The target is a DUF4258 domain-containing protein from Sphingomonadaceae.

Target sequence: MMGPENLNSAPYTGGRRATFTRHGAVRSQQRSVPHAVVDALIDFGEAEHDGRGAVRHFFSRRAWKTYSAYLGTEARHYERYRAAYVVLGEDGAVVTTGWRH

Starting nanobody, numbered sequentially like the target: QVQLQESGGGLVQAGGSLRLSCTTSGLTDGIRELSWFRQAPGEEREFVGAIRKITGKTDYADSVKGRFTISRDNAKNTFYLQMNSLKTEDTAVYYCAALYLLEGDSSYFKIYWGQGTQVTVSS

Predicted structure:
């Protein structure tokens, strides 16, 4: 059963990046963590598990190095997100995003 | 949707080893992380370990570090939990889970669960 989140279609390979522009989270990114960075936190970041299914993703020094290599020359435009984190709940939902020191 | 099916559970003596398998099927392209959890009777479900799809990085609960190893075979859509040096306190139903990115909402994730496989460690 597809969930209600499947309201907009996007091309598969490019749709992940286009999805950010369709969801409005990119429009509010100056006060929050953009979707592209949330995806990167989940894909590249360190994980701190609470033991029951909730997890906090953040960039360690090593994780940031890996993500920066993926970004190539674009990495300099993302430096401000080095301190970002995301918390996923036990159901996988984004509970919060924020900034660490 | 994604389906997950565990196998490989059973009875094993303390100090022994067992390998669990989790086969994924369906719309697997959205999977970002694969994980193992366990639940003993009367207790809350406990995180055991996880592997990231993109990097292959693994994370483990402190209680299993050094004894359990997660690996995967992408050609078979299967990932594994190798359990060594088993203790009676490892007795539980083991579940695999997939963190899935829902199409059309890049910040929305869902967890799909397998049905579980029993592991019993006897002394």
């Amino acid at each position: 059963m597809m969930g209600p989140e499947n309201l907009n279609s996007a091309p598969y390979t490019g749709g992940r990046r286009a999805t950010f522009t369709r969801h409005g989270a990119v429009r509010s990114q100056q006060r929050s963590v953009p979707h592209a960075v949330v995806d990167a936190l989940i894909d590249f970041g360190e994980a701190e598990h609470d033991g029951r299914g909730a997890v906090r993703h953040f960039f360690s020094r090593r994780a940031w190095k890996t993500y920066s290599a993926y970004l190539g020359t674009e990495a300099r435009h993302y430096e401000r997100y080095r301190a970002a984190y995301v918390v996923l709940g036990e159901d996988g939902a984004v509970v919060t995003t924020g900034w660490r020191h | 949707q994604v389906q997950l099916q565990e196998s490989g559970g059973g009875l094993v003596q303390a100090g022994g080893s067992l390998r669990l398998s989790c086969t994924t099927s369906g719309l697997t392209d959205g999977i970002r992380e694969l994980s193992w959890f366990r639940q003993a009777p009367g207790e809350e479900r406990e995180f055991v370990g996880a592997i990231r799809k993109i990097t292959g990085k693994t994370d483990y609960a402190d209680s299993v570090k050094g004894r359990f190893t997660i690996s995967r075979d992408n050609a078979k859509n299967t990932f594994y939990l190798q359990m060594n040096s088993l203790k009676t306190e490892d007795t539980a139903v083991y579940y695999c889970a997939a963190l899935y990115l829902l199409e059309g909402d890049s910040s929305y994730f869902k967890i799909y669960w397998g049905q579980g496989t029993q592991v019993t460690v006897s002394s």

All structures and binding effects here are computational predictions, with no experimental measurements behind them.

Predicted binding after Leu34→Ile in the binder improves, and this variant becomes the current lead. Neither side chain at this CDR1 position makes steady contact with the target, and binder Ile54 loses its packing against target Phe44. The contacts do not explain the gain.

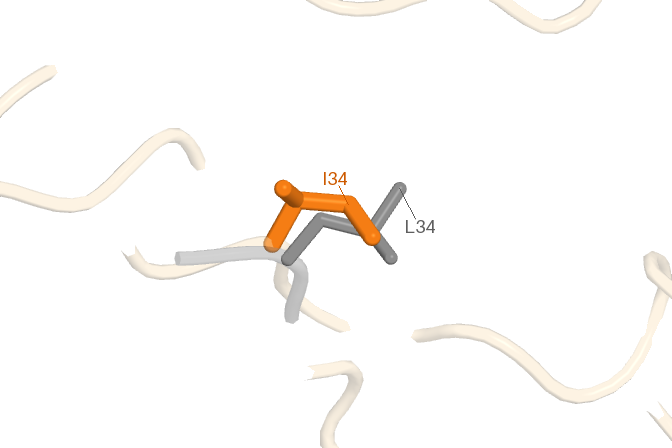
Leu34→Ile, with the old side chain gray and the new one orange; target residues, blue elsewhere, are too distant to be drawn. These views use one predicted model apiece and draw its polar contacts as dashes; the description keeps to bonds found in a majority of the models.

The Leu101→Ile + Ser106→Thr + Ser107→Lys variant is predicted to bind far worse than the current lead. Within CDR3, position 101 still only grazes target Asp39, Thr106 has no steady contact, and the previously idle position 107 forms a salt bridge with Asp39. Binder Asp59 now sits near the like-charged target Glu46. The new bridge is evidently not enough, but no single mutation can be blamed.

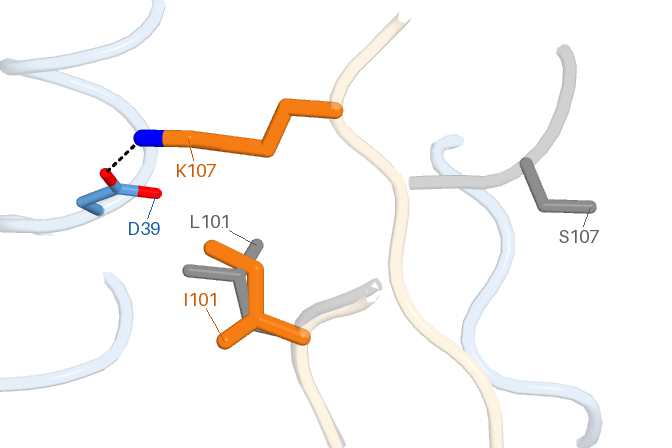
Ser107→Lys and Leu101→Ile beside target Asp39, with the old binder overlaid on the new pose.

If Glu103→Asp + Ser106→Thr + Tyr108→Ser is introduced, the predicted verdict is essentially no change, so the lead stays. Position 103 remains out of contact and Thr106 brushes target His35. Ser108 gives up the tyrosine's hydrogen bonds to target Asp39 and the His35 backbone, along with its packing on Val94. These contacts may be dispensable, unless the other mutations compensate.

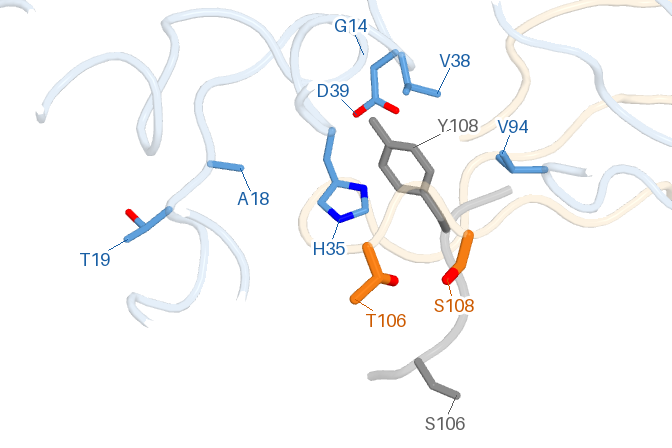
Tyr108→Ser and Ser106→Thr near target His35, Val38, Asp39 and Val94.

Modelled binding after Leu102→Gln + Tyr108→Glu + Phe109→Glu deteriorates sharply, and the complex can no longer be placed reliably. Leu102 has no steady contact to lose, but both rings do, with Phe109 resting on target Ile42. Two carboxylates plausibly suit this greasy patch beside acidic Asp39 poorly.

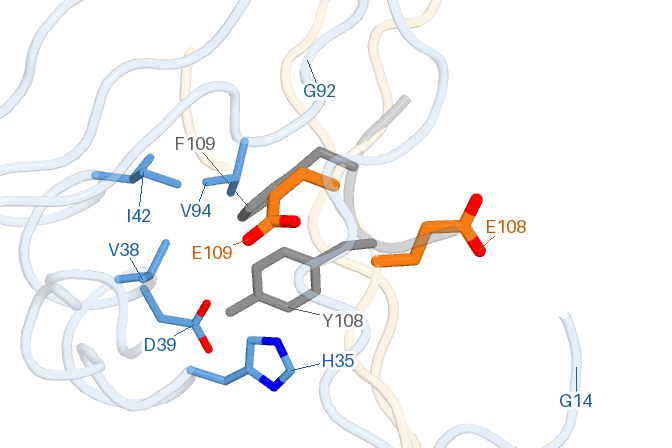
Phe109→Glu and Tyr108→Glu near target Val38, Asp39, Ile42 and Val94.

The Ser107→Pro variant is predicted to bind worse. Proline packs against target His35 where serine has no steady contact, while binder Asp59 again approaches target Glu46. Proline restricts the backbone and removes an amide hydrogen, which may cost CDR3 more than the contact returns.

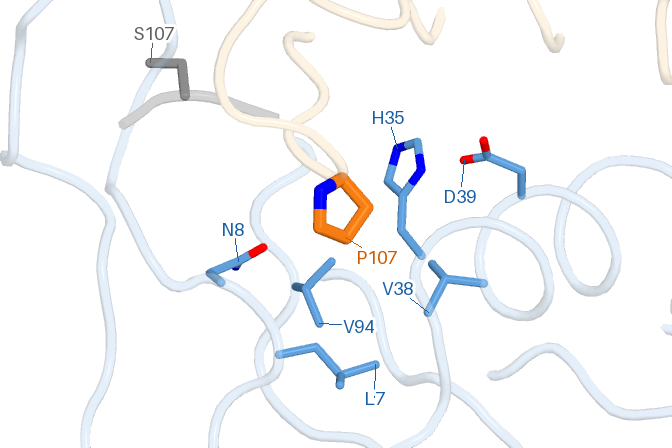
Ser107→Pro near target His35, Val38 and Asp39, with the old binder overlaid.

With Thr55→Ser + Leu101→Ile + Glu103→Pro, the forecast is weaker binding. In CDR2, Ser55 keeps the packing on target Phe44 and adds a hydrogen bond to the Asp43 backbone. Position 101 still skims target Asp39 and 103 stays clear, so the contacts leave the loss unexplained.

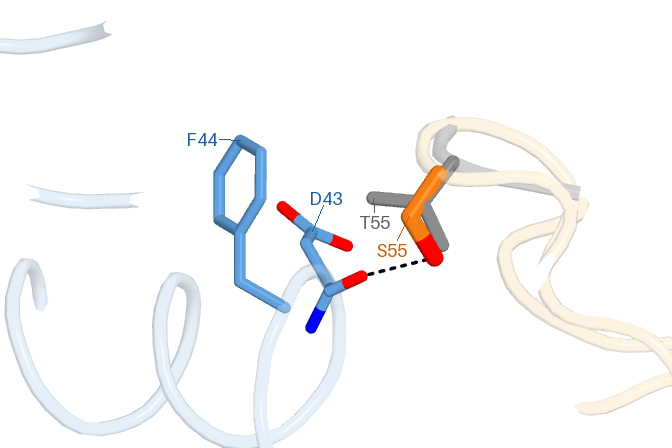
Thr55→Ser beside target Asp43 and Phe44.

Predicted binding after Ile54→Leu + Phe109→Tyr improves, and both mutations enter the current lead. Leu54 packs against target Asp43 and Phe44, where isoleucine reaches only Asp43. Tyr109 keeps its ring on target Ile42 and adds a hydrogen bond to Asp39. Each extends a contact without sacrificing one, and either could account for the gain.

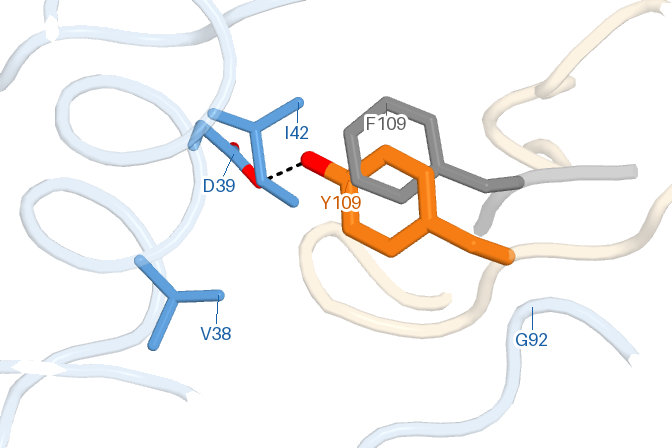
Phe109→Tyr among target Val38, Asp39, Ile42 and Gly92.

The Lys57→Phe variant is judged a weaker binder in the model. This CDR2 lysine packs against target Glu46 and forms a salt bridge with it, whereas phenylalanine lies against target Phe44, Arg62 and Ala63. Binder Arg52 also loses its hydrogen bond to the target Ile42 backbone, and binder Leu54 leaves Asp43. Aromatic packing seems a poor trade for the charge pair and these neighboring contacts.

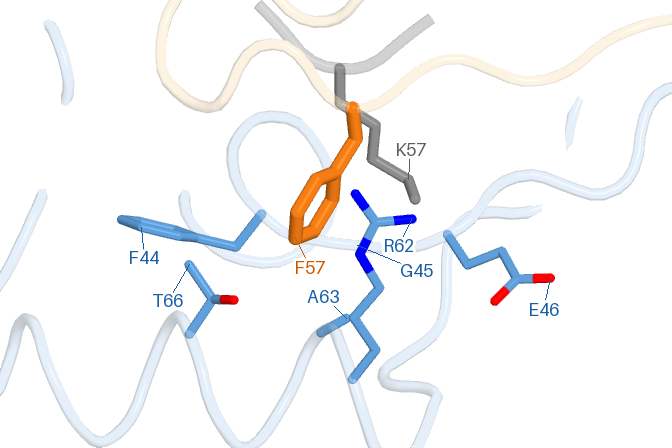
Lys57→Phe near target Phe44, Glu46, Arg62 and Ala63.

If Tyr109→Arg is introduced, binding is expected to suffer. Arginine forms a salt bridge with target Asp39 and touches Gly92, but abandons Ile42. Binder Leu99 and Ser107 lose their packing on target Leu88 and His35, respectively, and binder Ile111 loses its backbone hydrogen bond with target Asp91. A ring on Ile42 probably helps seat the whole loop.

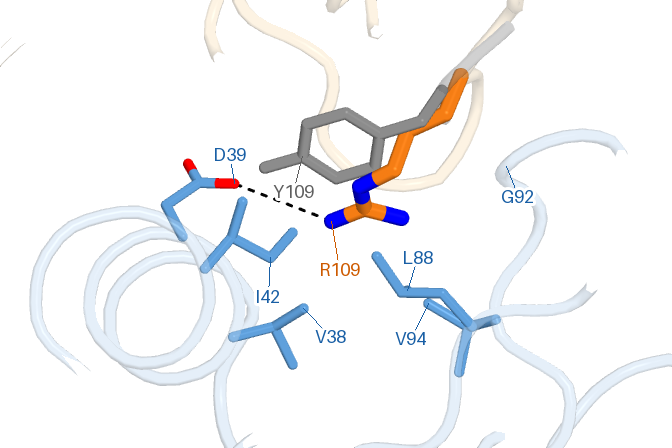
Tyr109→Arg near target Asp39, Ile42 and Gly92, with the old binder overlaid.

Computed binding after Arg52→Lys + Asp59→Leu + Asp105→Gln deteriorates. In CDR2, Lys52 retains the hydrogen bonds to the backbone of target Ile42 and Gly45 and adds one to His57, while Leu59 settles onto target Ala47. Gln105 loses a faint contact with target His35. The pose shifts, removing the packing of binder Glu44 on target Arg52 and of binder Ser107 on His35, which may outweigh the local gains.

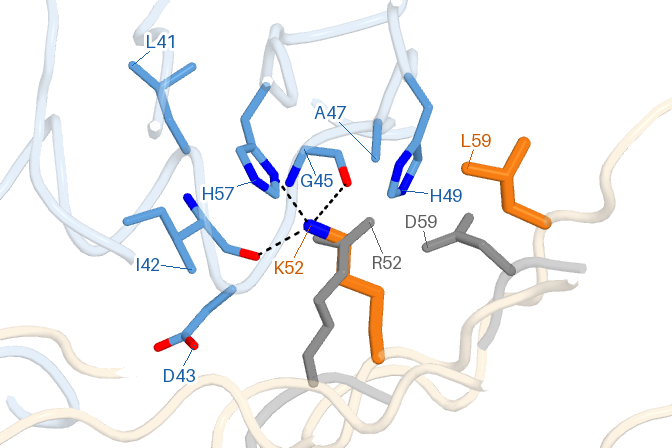
Arg52→Lys and Asp59→Leu near target Ile42, Gly45, Ala47 and His57.

The Leu54→Val + Asp59→Glu + Ile111→Gln variant is predicted to bind worse than the current lead. Val54 still covers target Asp43 and Phe44. Glu59 hydrogen-bonds to target His49 but approaches Glu46, and Gln111 in CDR3 holds target Asp91 while losing Gly92. Binder Arg32 also nears target Arg16. The two like-charge pairs may contribute, despite some new packing by binder Leu99 and Leu101.

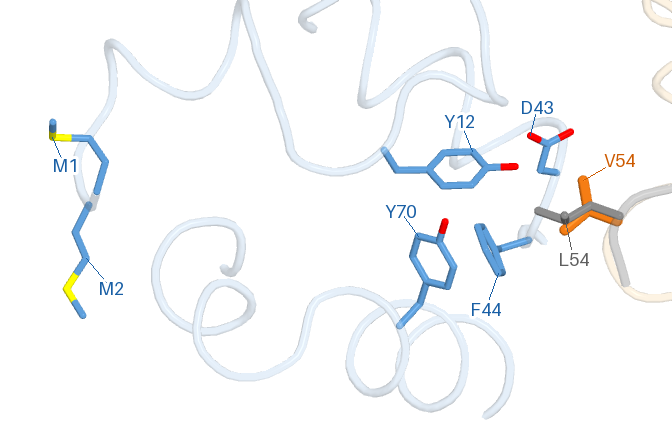
Leu54→Val beside target Asp43 and Phe44.

With Thr55→Ser + Ser106→Thr, the predicted verdict is impaired binding. Ser55 again keeps target Phe44 and bonds to the Asp43 backbone. Thr106 and binder Ser107 lose touch with target His35, and binder Glu44 stops packing on target Arg52. The extra hydrogen bond has now accompanied two losses, though never in isolation.

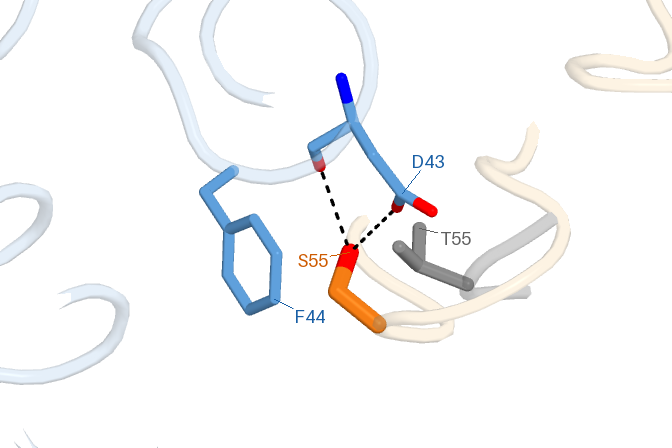
Thr55→Ser next to target Asp43 and Phe44.

Predicted binding after Leu54→Ser + Asp59→Glu + Ser107→Asn falls steeply, leaving no trustworthy pose. The lead packs Leu54 against target Asp43 and Phe44 and Ser107 against His35, with Asp59 just reaching Ala47 and His49. Losing the hydrophobic cover on Phe44 is one possible cause, but the three effects cannot be separated.

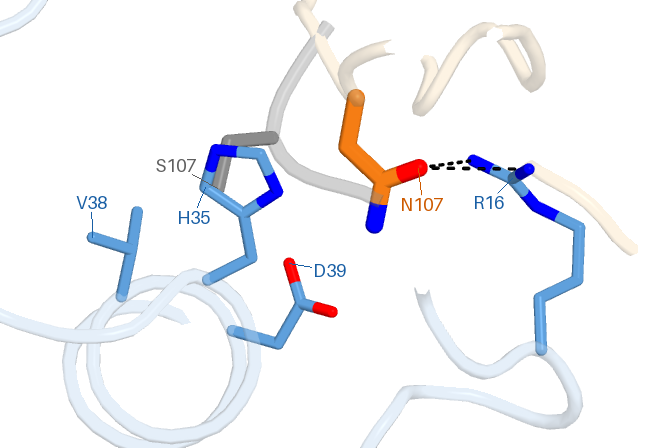
Ser107→Asn near target Arg16, His35, Val38 and Asp39.

The Ile111→Met variant is predicted to bind about as well as the current lead, and is not kept. Methionine preserves the backbone hydrogen bond and packing with target Asp91 but lets go of Gly92, suggesting that this last contact matters little.

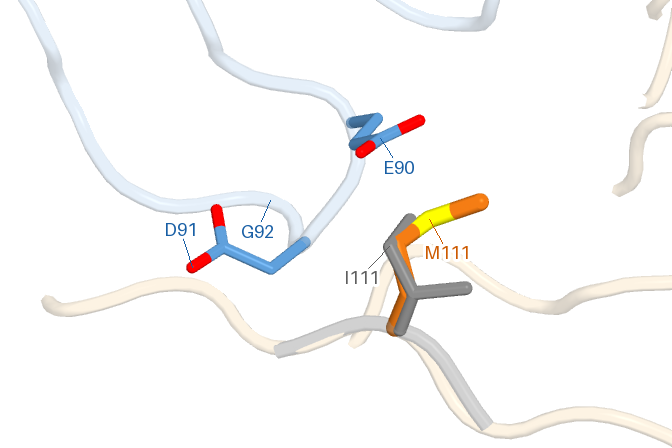
Ile111→Met beside target Glu90, Asp91 and Gly92.

If Glu33→Gln + Ser106→Thr + Ile111→Arg is introduced, predicted binding improves, and all three are carried forward. In CDR1, Glu33 only grazes target His57, whereas Gln33 hydrogen-bonds to it and to the Ile42 backbone, and packs on Ile42. Unlike a carboxylate, its amide can donate to a carbonyl. Arg111 keeps the contacts with target Asp91 and adds hydrogen bonds to the backbone of Gly53, Gly89 and Glu90, a good use of guanidinium's several donors. Binder Tyr109 gains a backbone bond with target Ala93, and binder Leu99 reaches Gly92. Thr106 still only brushes target His35, so the other two mutations are the likelier contributors.

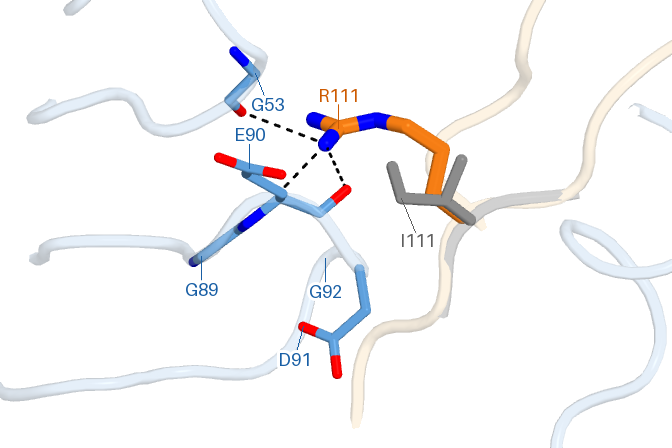
Ile111→Arg near target Gly53, Gly89, Glu90 and Asp91, with the old binder overlaid.

Modelled binding after Asp59→His + Ser107→Ala deteriorates severely, and no dependable pose emerges. In the lead, Asp59 lightly touches target Ala47 and His49, and Ser107 packs on His35. Such modest contacts do not explain so large a loss.

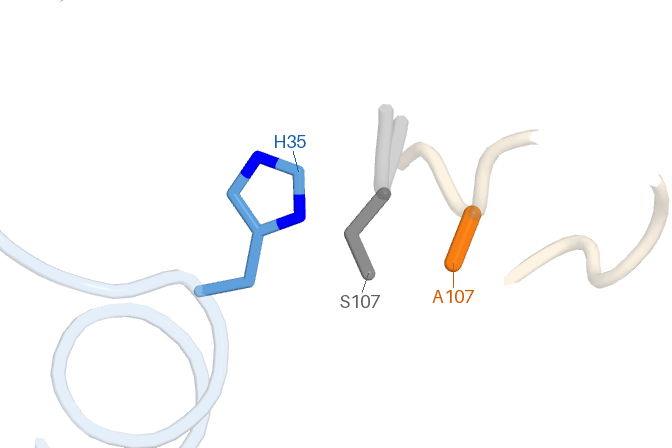
Ser107→Ala beside target His35, with the variant overlaid on the earlier pose.

The Arg52→Leu variant is predicted to bind far worse. Leucine packs on target Phe44 but cannot replace arginine's hydrogen bonds to the Ile42 and Gly45 backbone. The pose shifts, and binder Gln33, Phe37 and Phe47 lose contacts with target His57, Gly53 and Gly51, respectively. Binder Asp59 bonds to the target Ala47 backbone but crowds Glu46. The arginine appears to anchor the binder's orientation.

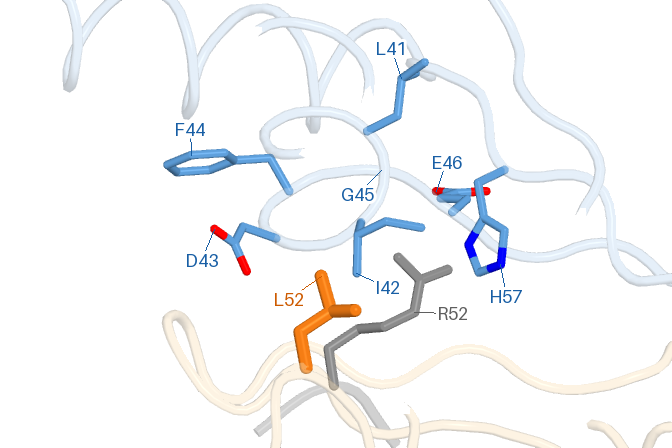
Arg52→Leu near target Ile42, Phe44, Gly45 and His57.

The best design carries Glu33→Gln + Leu34→Ile + Ile54→Leu + Ser106→Thr + Phe109→Tyr + Ile111→Arg. It is predicted to bind far better than the starting nanobody, with a confidently modelled interface.

Final sequence: QVQLQESGGGLVQAGGSLRLSCTTSGLTDGIRQISWFRQAPGEEREFVGAIRKLTGKTDYADSVKGRFTISRDNAKNTFYLQMNSLKTEDTAVYYCAALYLLEGDTSYYKRYWGQGTQVTVSS

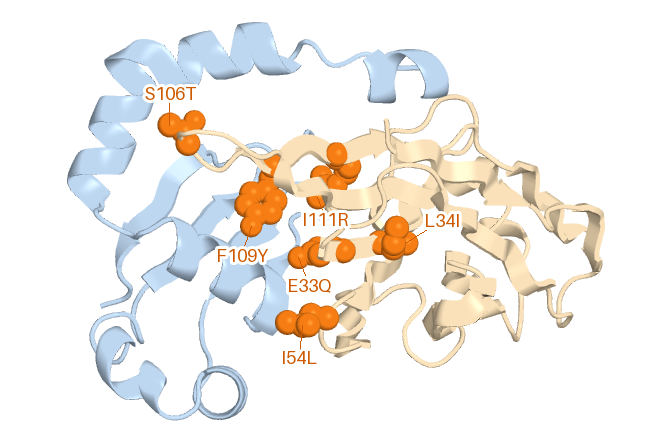
The final complex, target pale blue and binder pale orange, with side chains that differ from the start as orange spheres.

The predictions favor a binder that offers hydrogen-bond donors to this target's exposed backbone: Arg52 and Gln33 around target Ile42, and Arg111 at the Gly89–Asp91 loop. They favor a ring at binder position 109, with tyrosine serving both target Ile42 and Asp39, and Leu54 and Thr55 against target Phe44. Binder Lys57, Arg32 and Arg45 pair with target Glu46, Asp43 and Glu90, respectively. The framework contributes further, with Phe37 on target Gly53, Phe47 on His49 and Gly51, and Glu44 bridging to target Arg52.

The same predictions argue against replacing binder Arg52 or Lys57 with hydrophobic residues, putting a charge at 109, or placing proline at 107. Ser107 and Asp59 are best left alone, since every variant altering either fares worse, although mostly in combination. A new salt bridge or packing contact is a poor bargain here when it displaces the contacts around it.